# Antibody side chains at the surface of a YchJ-like domain

A glutamate projects from one helix of the target, a bacterial YchJ-like middle NTF2-like domain-containing protein, and three heavy-chain side chains of the starting antibody Fv converged on it. The site also took in the polar loop before that helix and a hydrophobic patch on nearby strands. Every structure and outcome described here was computed, and none was measured.

Target sequence: MKISVNSLCPCGSLKKYKKCCKLFHDNIKKPSNALELMKSRFSAYAFEQSEYIIKTTHKDNPDFSTNISVWREEIEMFSKNTNFEKLEILNFEESEFEAFVTFKATLFQNNNDISFIEKSKFKKLDDIWLYVTGEFYDKDEKLLN

Starting Fv: VH: QVQLQESGPGLVKPSETLSLTCTVSGFPIFRQRWHWVRQAPGKGLEWLGVILNGVITSYNTPFTSRLTISVDTSKNQFSLKLSSVTAADTAVYYCARIGYRPFDHWGQGTLVTVSS VL: EIVLTQSPDFQSVTPKEKVTITCRASQSVDDDLHWYQQKPDQSPKLLIKHATELQSGIPSRFSGSGSGTDFTLTINSLEAEDAATYYCQQIYDRVYTFGQGTKLEIK

Computed backbone of the complex, before any changes:
Amino acid sequence: MKISVNSLCPCGSLKKYKKCCKLFHDNIKKPSNALELMKSRFSAYAFEQSEYIIKTTHKDNPDFSTNISVWREEIEMFSKNTNFEKLEILNFEESEFEAFVTFKATLFQNNNDISFIEKSKFKKLDDIWLYVTGEFYDKDEKLLN
Amino acid sequence: QVQLQESGPGLVKPSETLSLTCTVSGFPIFRQRWHWVRQAPGKGLEWLGVILNGVITSYNTPFTSRLTISVDTSKNQFSLKLSSVTAADTAVYYCARIGYRPFDHWGQGTLVTVSS
Amino acid sequence: EIVLTQSPDFQSVTPKEKVTITCRASQSVDDDLHWYQQKPDQSPKLLIKHATELQSGIPSRFSGSGSGTDFTLTINSLEAEDAATYYCQQIYDRVYTFGQGTKLEIK
Repeated sequence: MKISVNSLCPCGSLKKYKKCCKLFHDNIKKPSNALELMKSRFSAYAFEQSEYIIKTTHKDNPDFSTNISVWREEIEMFSKNTNFEKLEILNFEESEFEAFVTFKATLFQNNNDISFIEKSKFKKLDDIWLYVTGEFYDKDEKLLN
Repeated sequence: QVQLQESGPGLVKPSETLSLTCTVSGFPIFRQRWHWVRQAPGKGLEWLGVILNGVITSYNTPFTSRLTISVDTSKNQFSLKLSSVTAADTAVYYCARIGYRPFDHWGQGTLVTVSS
Repeated sequence: EIVLTQSPDFQSVTPKEKVTITCRASQSVDDDLHWYQQKPDQSPKLLIKHATELQSGIPSRFSGSGSGTDFTLTINSLEAEDAATYYCQQIYDRVYTFGQGTKLEIK
């Protein structure tokens, strides 16, 4: 996948990637809240920023792995095979150490629509927000349960 | 609560293709790791393969030429096809989600008998 | 390819006794080793994840230890309901190899 820093940021800000989420991916800024973290992770998947995904994942996440090389390959393959078309924020709830972001992601894999709604849980550890897990809903906001 | 349910024919003729489907509820099929495991009568568990994030497949070496795992995202299902079956492929087939933390979700298993 | 070898293959056991099952990997799998219990005509059930972490809802008489290549599942005070076949599984290289199984029978 060719990555252009002049492309619009996938997070939906309408800014160029280089002036938006690239700042987080290059460690120039850190997310100030779980919403910024979630948006920056969506962009990281879209731009194959696997190290950013790994470093922002909480150890209690189901995909957390000490086998970093395998985990990186898995993230890269997902990113390369997925079109990240749109991110819509539906709700944001934050307390001092825990947060929830509900969003709709419009994604495609080889013309297959794999879009979903997720209520994501985040925790703050040592002043850093980390993604923990999510509850998933179909495109019509029914809980996948 | 994630639930997995296997379905498909219980009898398959030798040399034909064994085809099974796992229907998943409570979690999107394009996330995480979805496995097929089988157990021949009186034998141990044999891992067959996995599909990861809807696109990445990995198969146990003896099966690489005969096994295909695929997804149907519209039905939240993943499937197994095992070609050129013999009596040695008679087994209980399980679908499962086996991850690093903290998952234990297996289907109930379905017996497939390969017989003339 | 990672091969997991369990010992023993079979053991006849008495209730209340301590039972130990071992699993040896042909190369290091760090702590990416799970233990499963399977009763007749049932799907496998996760007991121990990542070598030492007891799965939610599993009785505390079960414990796991080890890392690298040598792993142990222990049942500290065996109950009759623990008669089953036990499997180790590695997930380190994403090929997901199982051990051959250890069958425990009562008496």

Numbering runs sequentially along each chain and follows no antibody scheme. Antibody residues are labelled heavy or light; unlabelled residues, such as that glutamate, Glu74, belong to the target. Each mutant was made from, and compared with, the best design so far, called the working design.

## The helix end and the polar loop

The first mutant changed heavy valine 55, which rested against Asn81 in the helix, to lysine. The predicted effect on binding was strongly unfavorable. The antibody could no longer be placed on the target with confidence, so no contacts explain the loss, although a long, charged side chain may fit poorly where the compact valine sat.

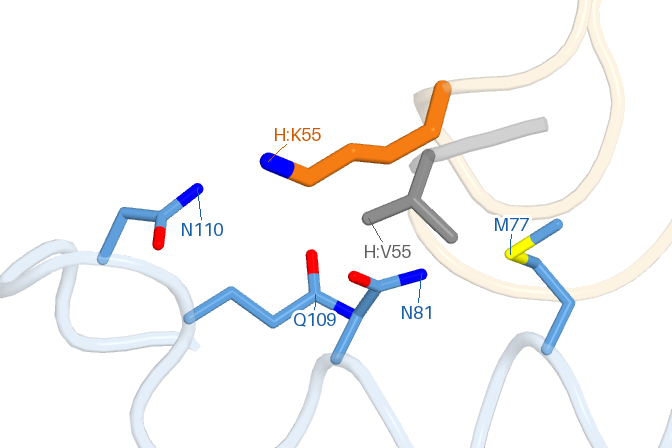
Heavy valine 55 (gray) to lysine (orange), with target Met77, Asn81, Gln109 and Asn110 in blue. These views use one predicted model apiece and draw its polar contacts as dashes; the text counts only contacts that most of the models share.

Light aspartate 32, which only grazed Thr66, was changed to phenylalanine. This form was predicted to perform better against the target and became the working design. The ring lay against Ser65 and Thr66, suggesting that this loop, though polar, offers a surface that a broad side chain can cover.

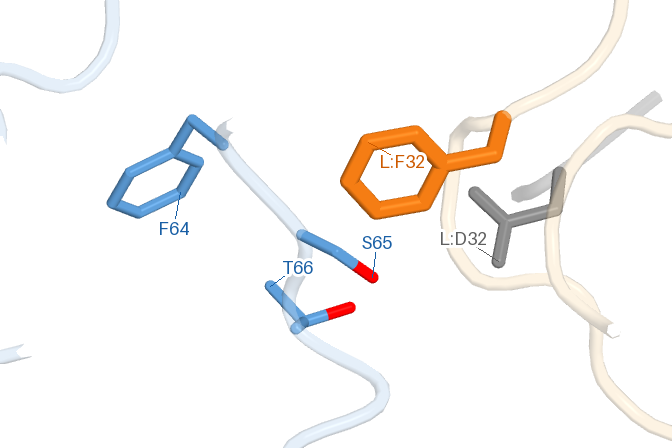
Light aspartate 32 to phenylalanine, beside target Phe64, Ser65 and Thr66.

Heavy tyrosine 100, lying in CDR-H3 along Asp63, Phe64 and Ser65, was changed to tryptophan. Predicted binding trailed that of the working design. The indole kept Ser65 and reached Val70 but left Asp63 and Phe64, while heavy Arg101 lost Asn61. The larger ring probably followed the loop less closely.

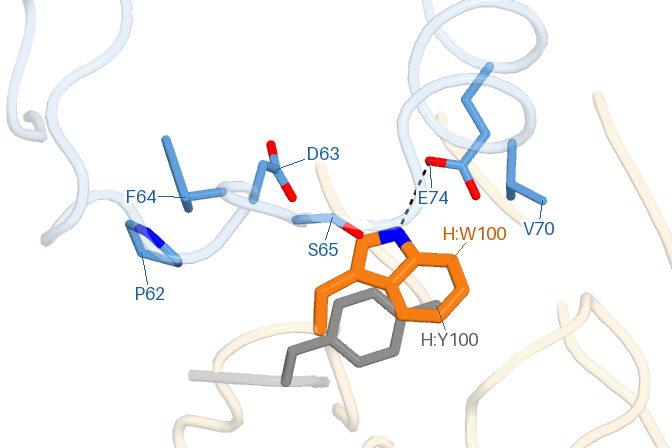
Heavy tyrosine 100 to tryptophan near target Asp63, Phe64, Ser65 and Val70, with the old binder laid onto the new pose.

The next mutant combined heavy arginine 33 to tyrosine, heavy asparagine 53 to threonine, light phenylalanine 32 to histidine and light aspartate 93 to asparagine. The arginine had formed salt bridges with Asp63 and Glu74, and the asparagine had touched Phe78 and hydrogen-bonded through its backbone to Gln109. The phenylalanine had covered Ser65 and Thr66, and the aspartate had brushed Asn67. Together the mutations reduced predicted binding. The antibody adopted a different pose, with new hydrogen bonds along the polar loop but no steady contact from heavy Thr53. Those bonds apparently did not repay the lost salt bridges and packing.

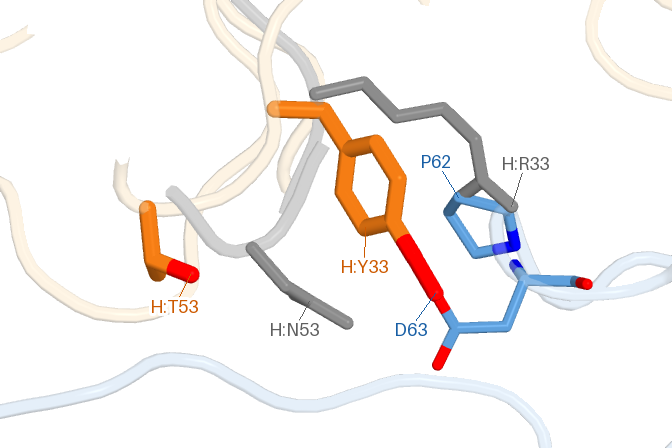
Heavy arginine 33 to tyrosine and asparagine 53 to threonine, with target Pro62 and Asp63 and the old binder laid onto the new pose.

## The helix face and its flanks

Heavy glycine 26 to threonine was paired with heavy valine 55 to glutamine. The glycine had made backbone hydrogen bonds with Leu144 and Asn145, and the valine had met Asn81. The pair was computed to be strongly unfavorable. Both new residues kept these partners, but heavy Asn53 lost Phe78 and Gln109, and light Tyr92 lost its packing against Asn67. A longer, polar residue at heavy position 55 again seemed poorly tolerated, although the threonine may have contributed.

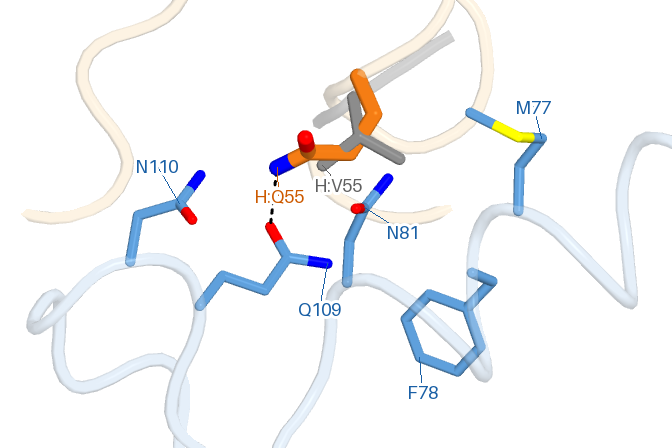
Heavy valine 55 to glutamine, among target Met77, Phe78, Asn81 and Gln109.

Heavy arginine 33, the partner of Asp63 and Glu74, and heavy isoleucine 56, which lay on Glu74 and Met77, were both changed to lysine. This form was expected to perform worse than the working design. Heavy Lys33 held only Glu74, heavy Lys56 traded its packing for a salt bridge with Glu73, and heavy Asn53 again lost its contacts. Positive charge alone seemed insufficient, perhaps because lysine cannot span two carboxylates as readily as arginine.

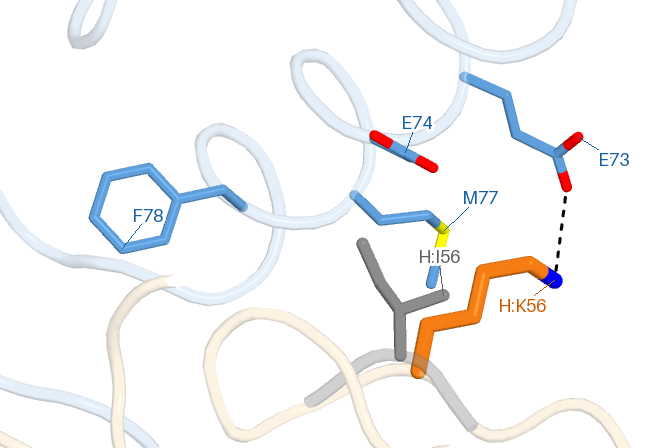
Heavy isoleucine 56 to lysine, facing target Glu73, Glu74, Met77 and Phe78.

Another mutant joined heavy phenylalanine 30 to isoleucine and asparagine 53 to histidine with light phenylalanine 32 to tyrosine and tyrosine 92 to asparagine. The original heavy residues had contacted Ile114, Phe116, Phe78 and Gln109, and the light ones Ser65, Thr66 and Asn67. Modelled binding fell far behind that of the working design. No reliable pose emerged, so the loss could not be traced to any one mutation or contact.

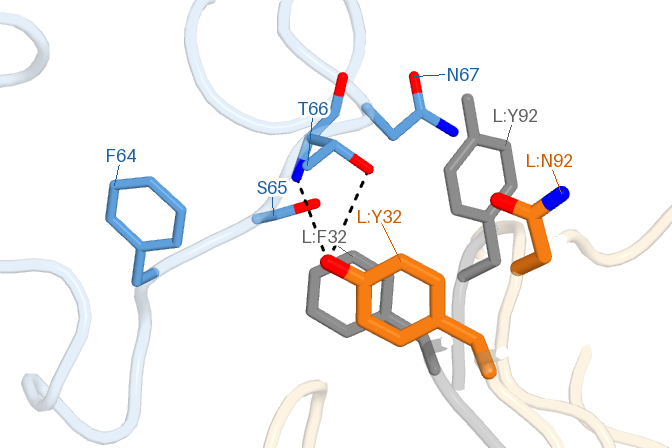
Light phenylalanine 32 to tyrosine and tyrosine 92 to asparagine, along target Phe64 to Asn67.

Heavy proline 28 to leucine, leucine 52 to arginine and phenylalanine 103 to methionine were combined with light tyrosine 92 to glutamine. The proline had touched Phe136 and Leu144, and the others Glu74, Pro62 and Asn67, respectively. In this antibody, the set sharply reduced predicted binding. The pose shifted and heavy Arg52 paired with Glu74, but heavy Leu28 only grazed Asp138, and heavy Met103 and light Gln92 found no steady partner. The new salt bridge apparently could not offset the packing lost across the site.

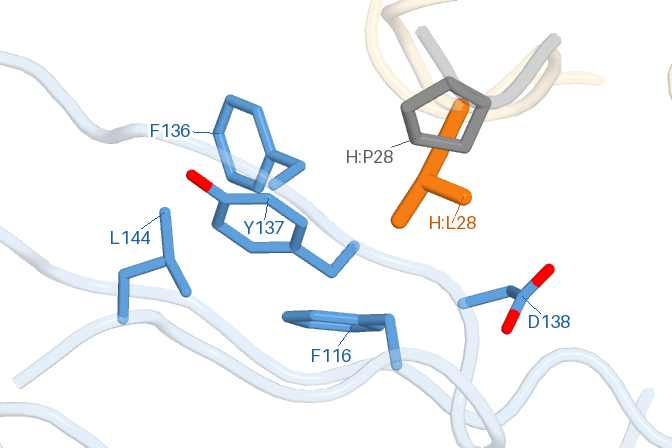
Heavy proline 28 to leucine, near target Phe136, Tyr137, Asp138 and Leu144.

## The acidic residues and their neighbors

Light arginine 94, which formed a salt bridge with Glu73 in the working design, was changed to lysine. The prediction was favorable, and the mutation was carried forward. Lysine kept the salt bridge and also lay against Val70, although heavy Gly26 and Phe27 lost backbone hydrogen bonds to the target's C-terminus. Its slimmer chain may have let it meet the valine and the glutamate together.

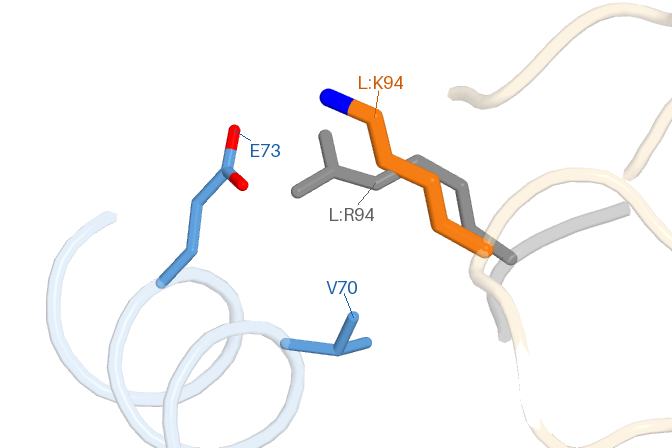
Light arginine 94 to lysine, with target Val70 and Glu73.

Heavy arginine 33 and heavy phenylalanine 103 were both changed to tyrosine. The arginine still bridged Asp63 and Glu74, whereas the phenylalanine now had no steady contact. Against the target, this form was predicted to perform far worse. Heavy Tyr33 hydrogen-bonded to Glu74 but missed Asp63, heavy Tyr103 reached Pro62, and the light chain lost some of its hold on the polar loop. Removal of the salt bridges was a likely cause, though it was not tested alone.

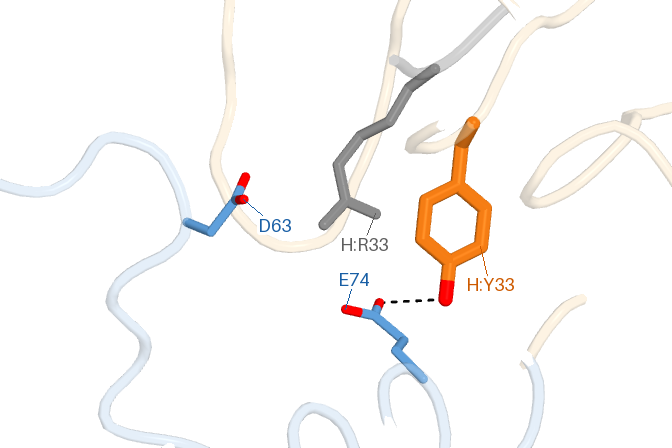
Heavy arginine 33 to tyrosine, with target Asp63 and Glu74.

Heavy proline 28 to leucine was then paired with heavy tyrosine 100 to histidine. At this stage the proline had no steady partner, and the tyrosine rested on Pro62 and Asp63. Predicted binding surpassed that of the working design, and both mutations were kept. The leucine reached Leu144, and the histidine hydrogen-bonded to the backbone of Phe64. A small polar ring may suit this loop better than tyrosine or tryptophan, but the gain could equally have come from the leucine.

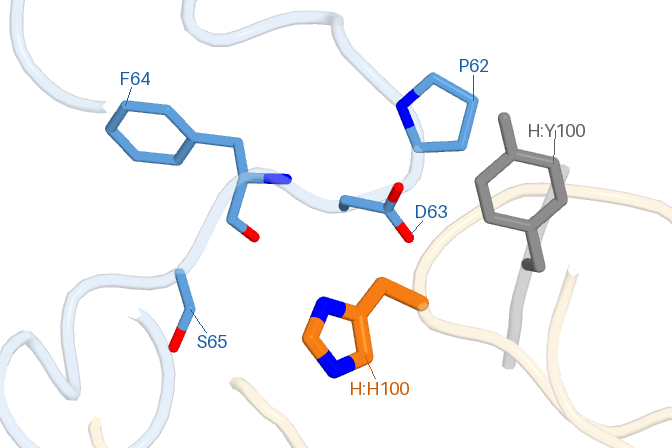
Heavy tyrosine 100 to histidine beside target Pro62 to Ser65, with the old binder laid onto the new pose.

Heavy isoleucine 56 to valine, serine 58 to phenylalanine and glycine 99 to tyrosine came together with light glutamine 55 to glutamate. Only the isoleucine had made steady contact, with Glu74, Met77 and Phe78. The combination boosted predicted binding and became the working design. Heavy Val56 preserved those contacts, heavy Phe58 covered Glu73, Glu74 and Met77, and heavy Tyr99 met Pro62. Light Glu55 found no steady partner, and heavy Leu28 left Leu144. The new rings plausibly buried unused surface, although neither was tested separately.

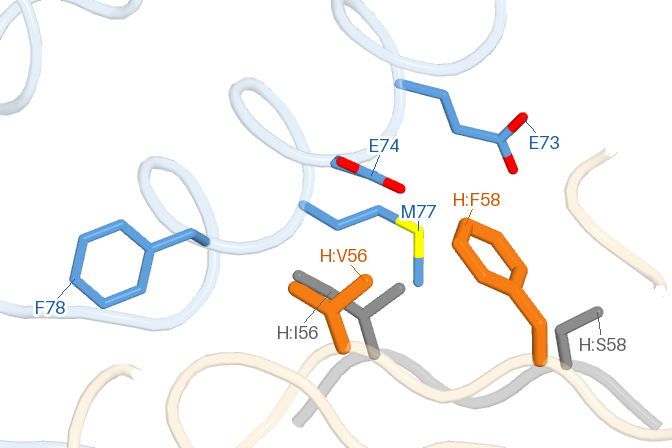
Heavy isoleucine 56 to valine and serine 58 to phenylalanine, against target Glu73, Glu74, Met77 and Phe78.

## CDR-H3 and the hydrophobic patch

Heavy proline 102, which had no steady target contact, was changed to alanine. The computed effect was unfavorable. Alanine likewise had no partner, but heavy His100 lost its hydrogen bond to Phe64, and heavy Leu28 moved from Tyr137 to Leu144. The rigid proline may have helped indirectly by holding CDR-H3 in shape.

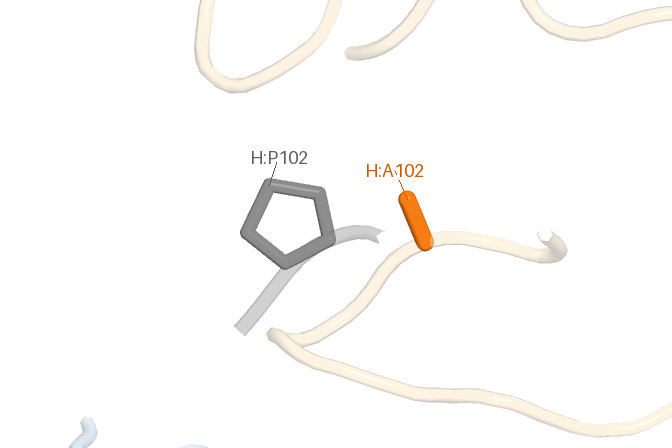
Heavy proline 102 to alanine, with no target residue close enough to be drawn.

Heavy phenylalanine 30 to glutamine, arginine 31 to isoleucine, arginine 33 to tyrosine and arginine 101 to leucine were made together. The first two residues had covered Phe78, Ile114, Phe116 and Phe136, the third had bridged Asp63 and Glu74, and the fourth had skimmed Lys59 through Pro62. Predicted binding trailed far behind that of the working design. Neither heavy Gln30 nor heavy Ile31 reached Phe78, heavy Tyr33 engaged only Glu74, and heavy His100 lost its bond to Phe64. These losses probably outweighed new hydrogen bonds to the backbones of Asp113 and Ser115 and the packing of heavy Leu101 against Pro62.

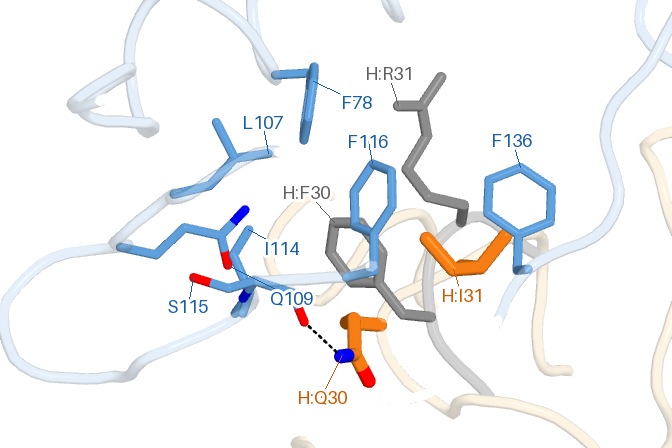
Heavy phenylalanine 30 to glutamine and arginine 31 to isoleucine, with target Phe78, Ile114, Ser115, Phe116 and Phe136.

## The interface as a whole

The best design carried heavy Leu28, Val56, Phe58, Tyr99 and His100, with light Phe32, Glu55 and Lys94. It was predicted to bind far better than the starting Fv, and its interface was modelled with confidence.

Final Fv: VH: QVQLQESGPGLVKPSETLSLTCTVSGFLIFRQRWHWVRQAPGKGLEWLGVILNGVVTFYNTPFTSRLTISVDTSKNQFSLKLSSVTAADTAVYYCARIYHRPFDHWGQGTLVTVSS VL: EIVLTQSPDFQSVTPKEKVTITCRASQSVDDFLHWYQQKPDQSPKLLIKHATELESGIPSRFSGSGSGTDFTLTINSLEAEDAATYYCQQIYDKVYTFGQGTKLEIK

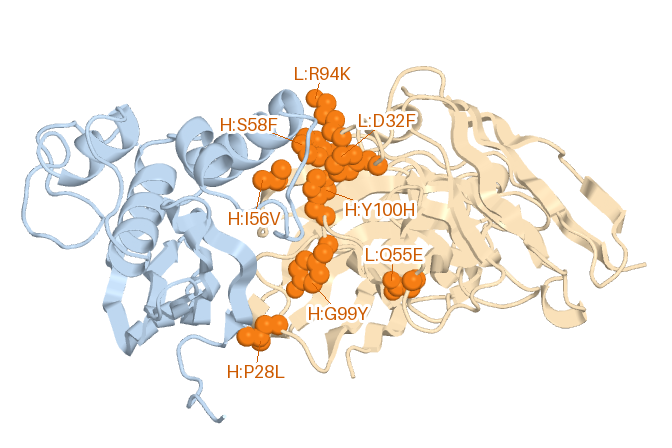
The final complex, with the target pale blue, the antibody pale orange and the side chains that differ from the start as orange spheres.

The predictions favor a few well-placed positive charges surrounded by close packing. Arginine at heavy position 33 spans Asp63 and Glu74, and lysine at light position 94 serves both Glu73 and Val70. The helix is best met by compact valines at heavy positions 55 and 56, alongside heavy Leu52, Asn53 and Phe58. The hydrophobic patch takes the nonpolar surfaces of heavy Leu28, Phe30 and Arg31. The polar loop suits rings that pack or hydrogen-bond along it, at heavy positions 99 and 100 and light positions 32 and 92, probably with support from heavy Pro102.

The predictions disfavor long polar residues at heavy position 55, tryptophan at heavy position 100, alanine at heavy position 102, and salt bridges gained at the expense of packing. Every mutant that replaced heavy Arg33 also fared worse, although each carried other mutations, so that arginine appears best left in place.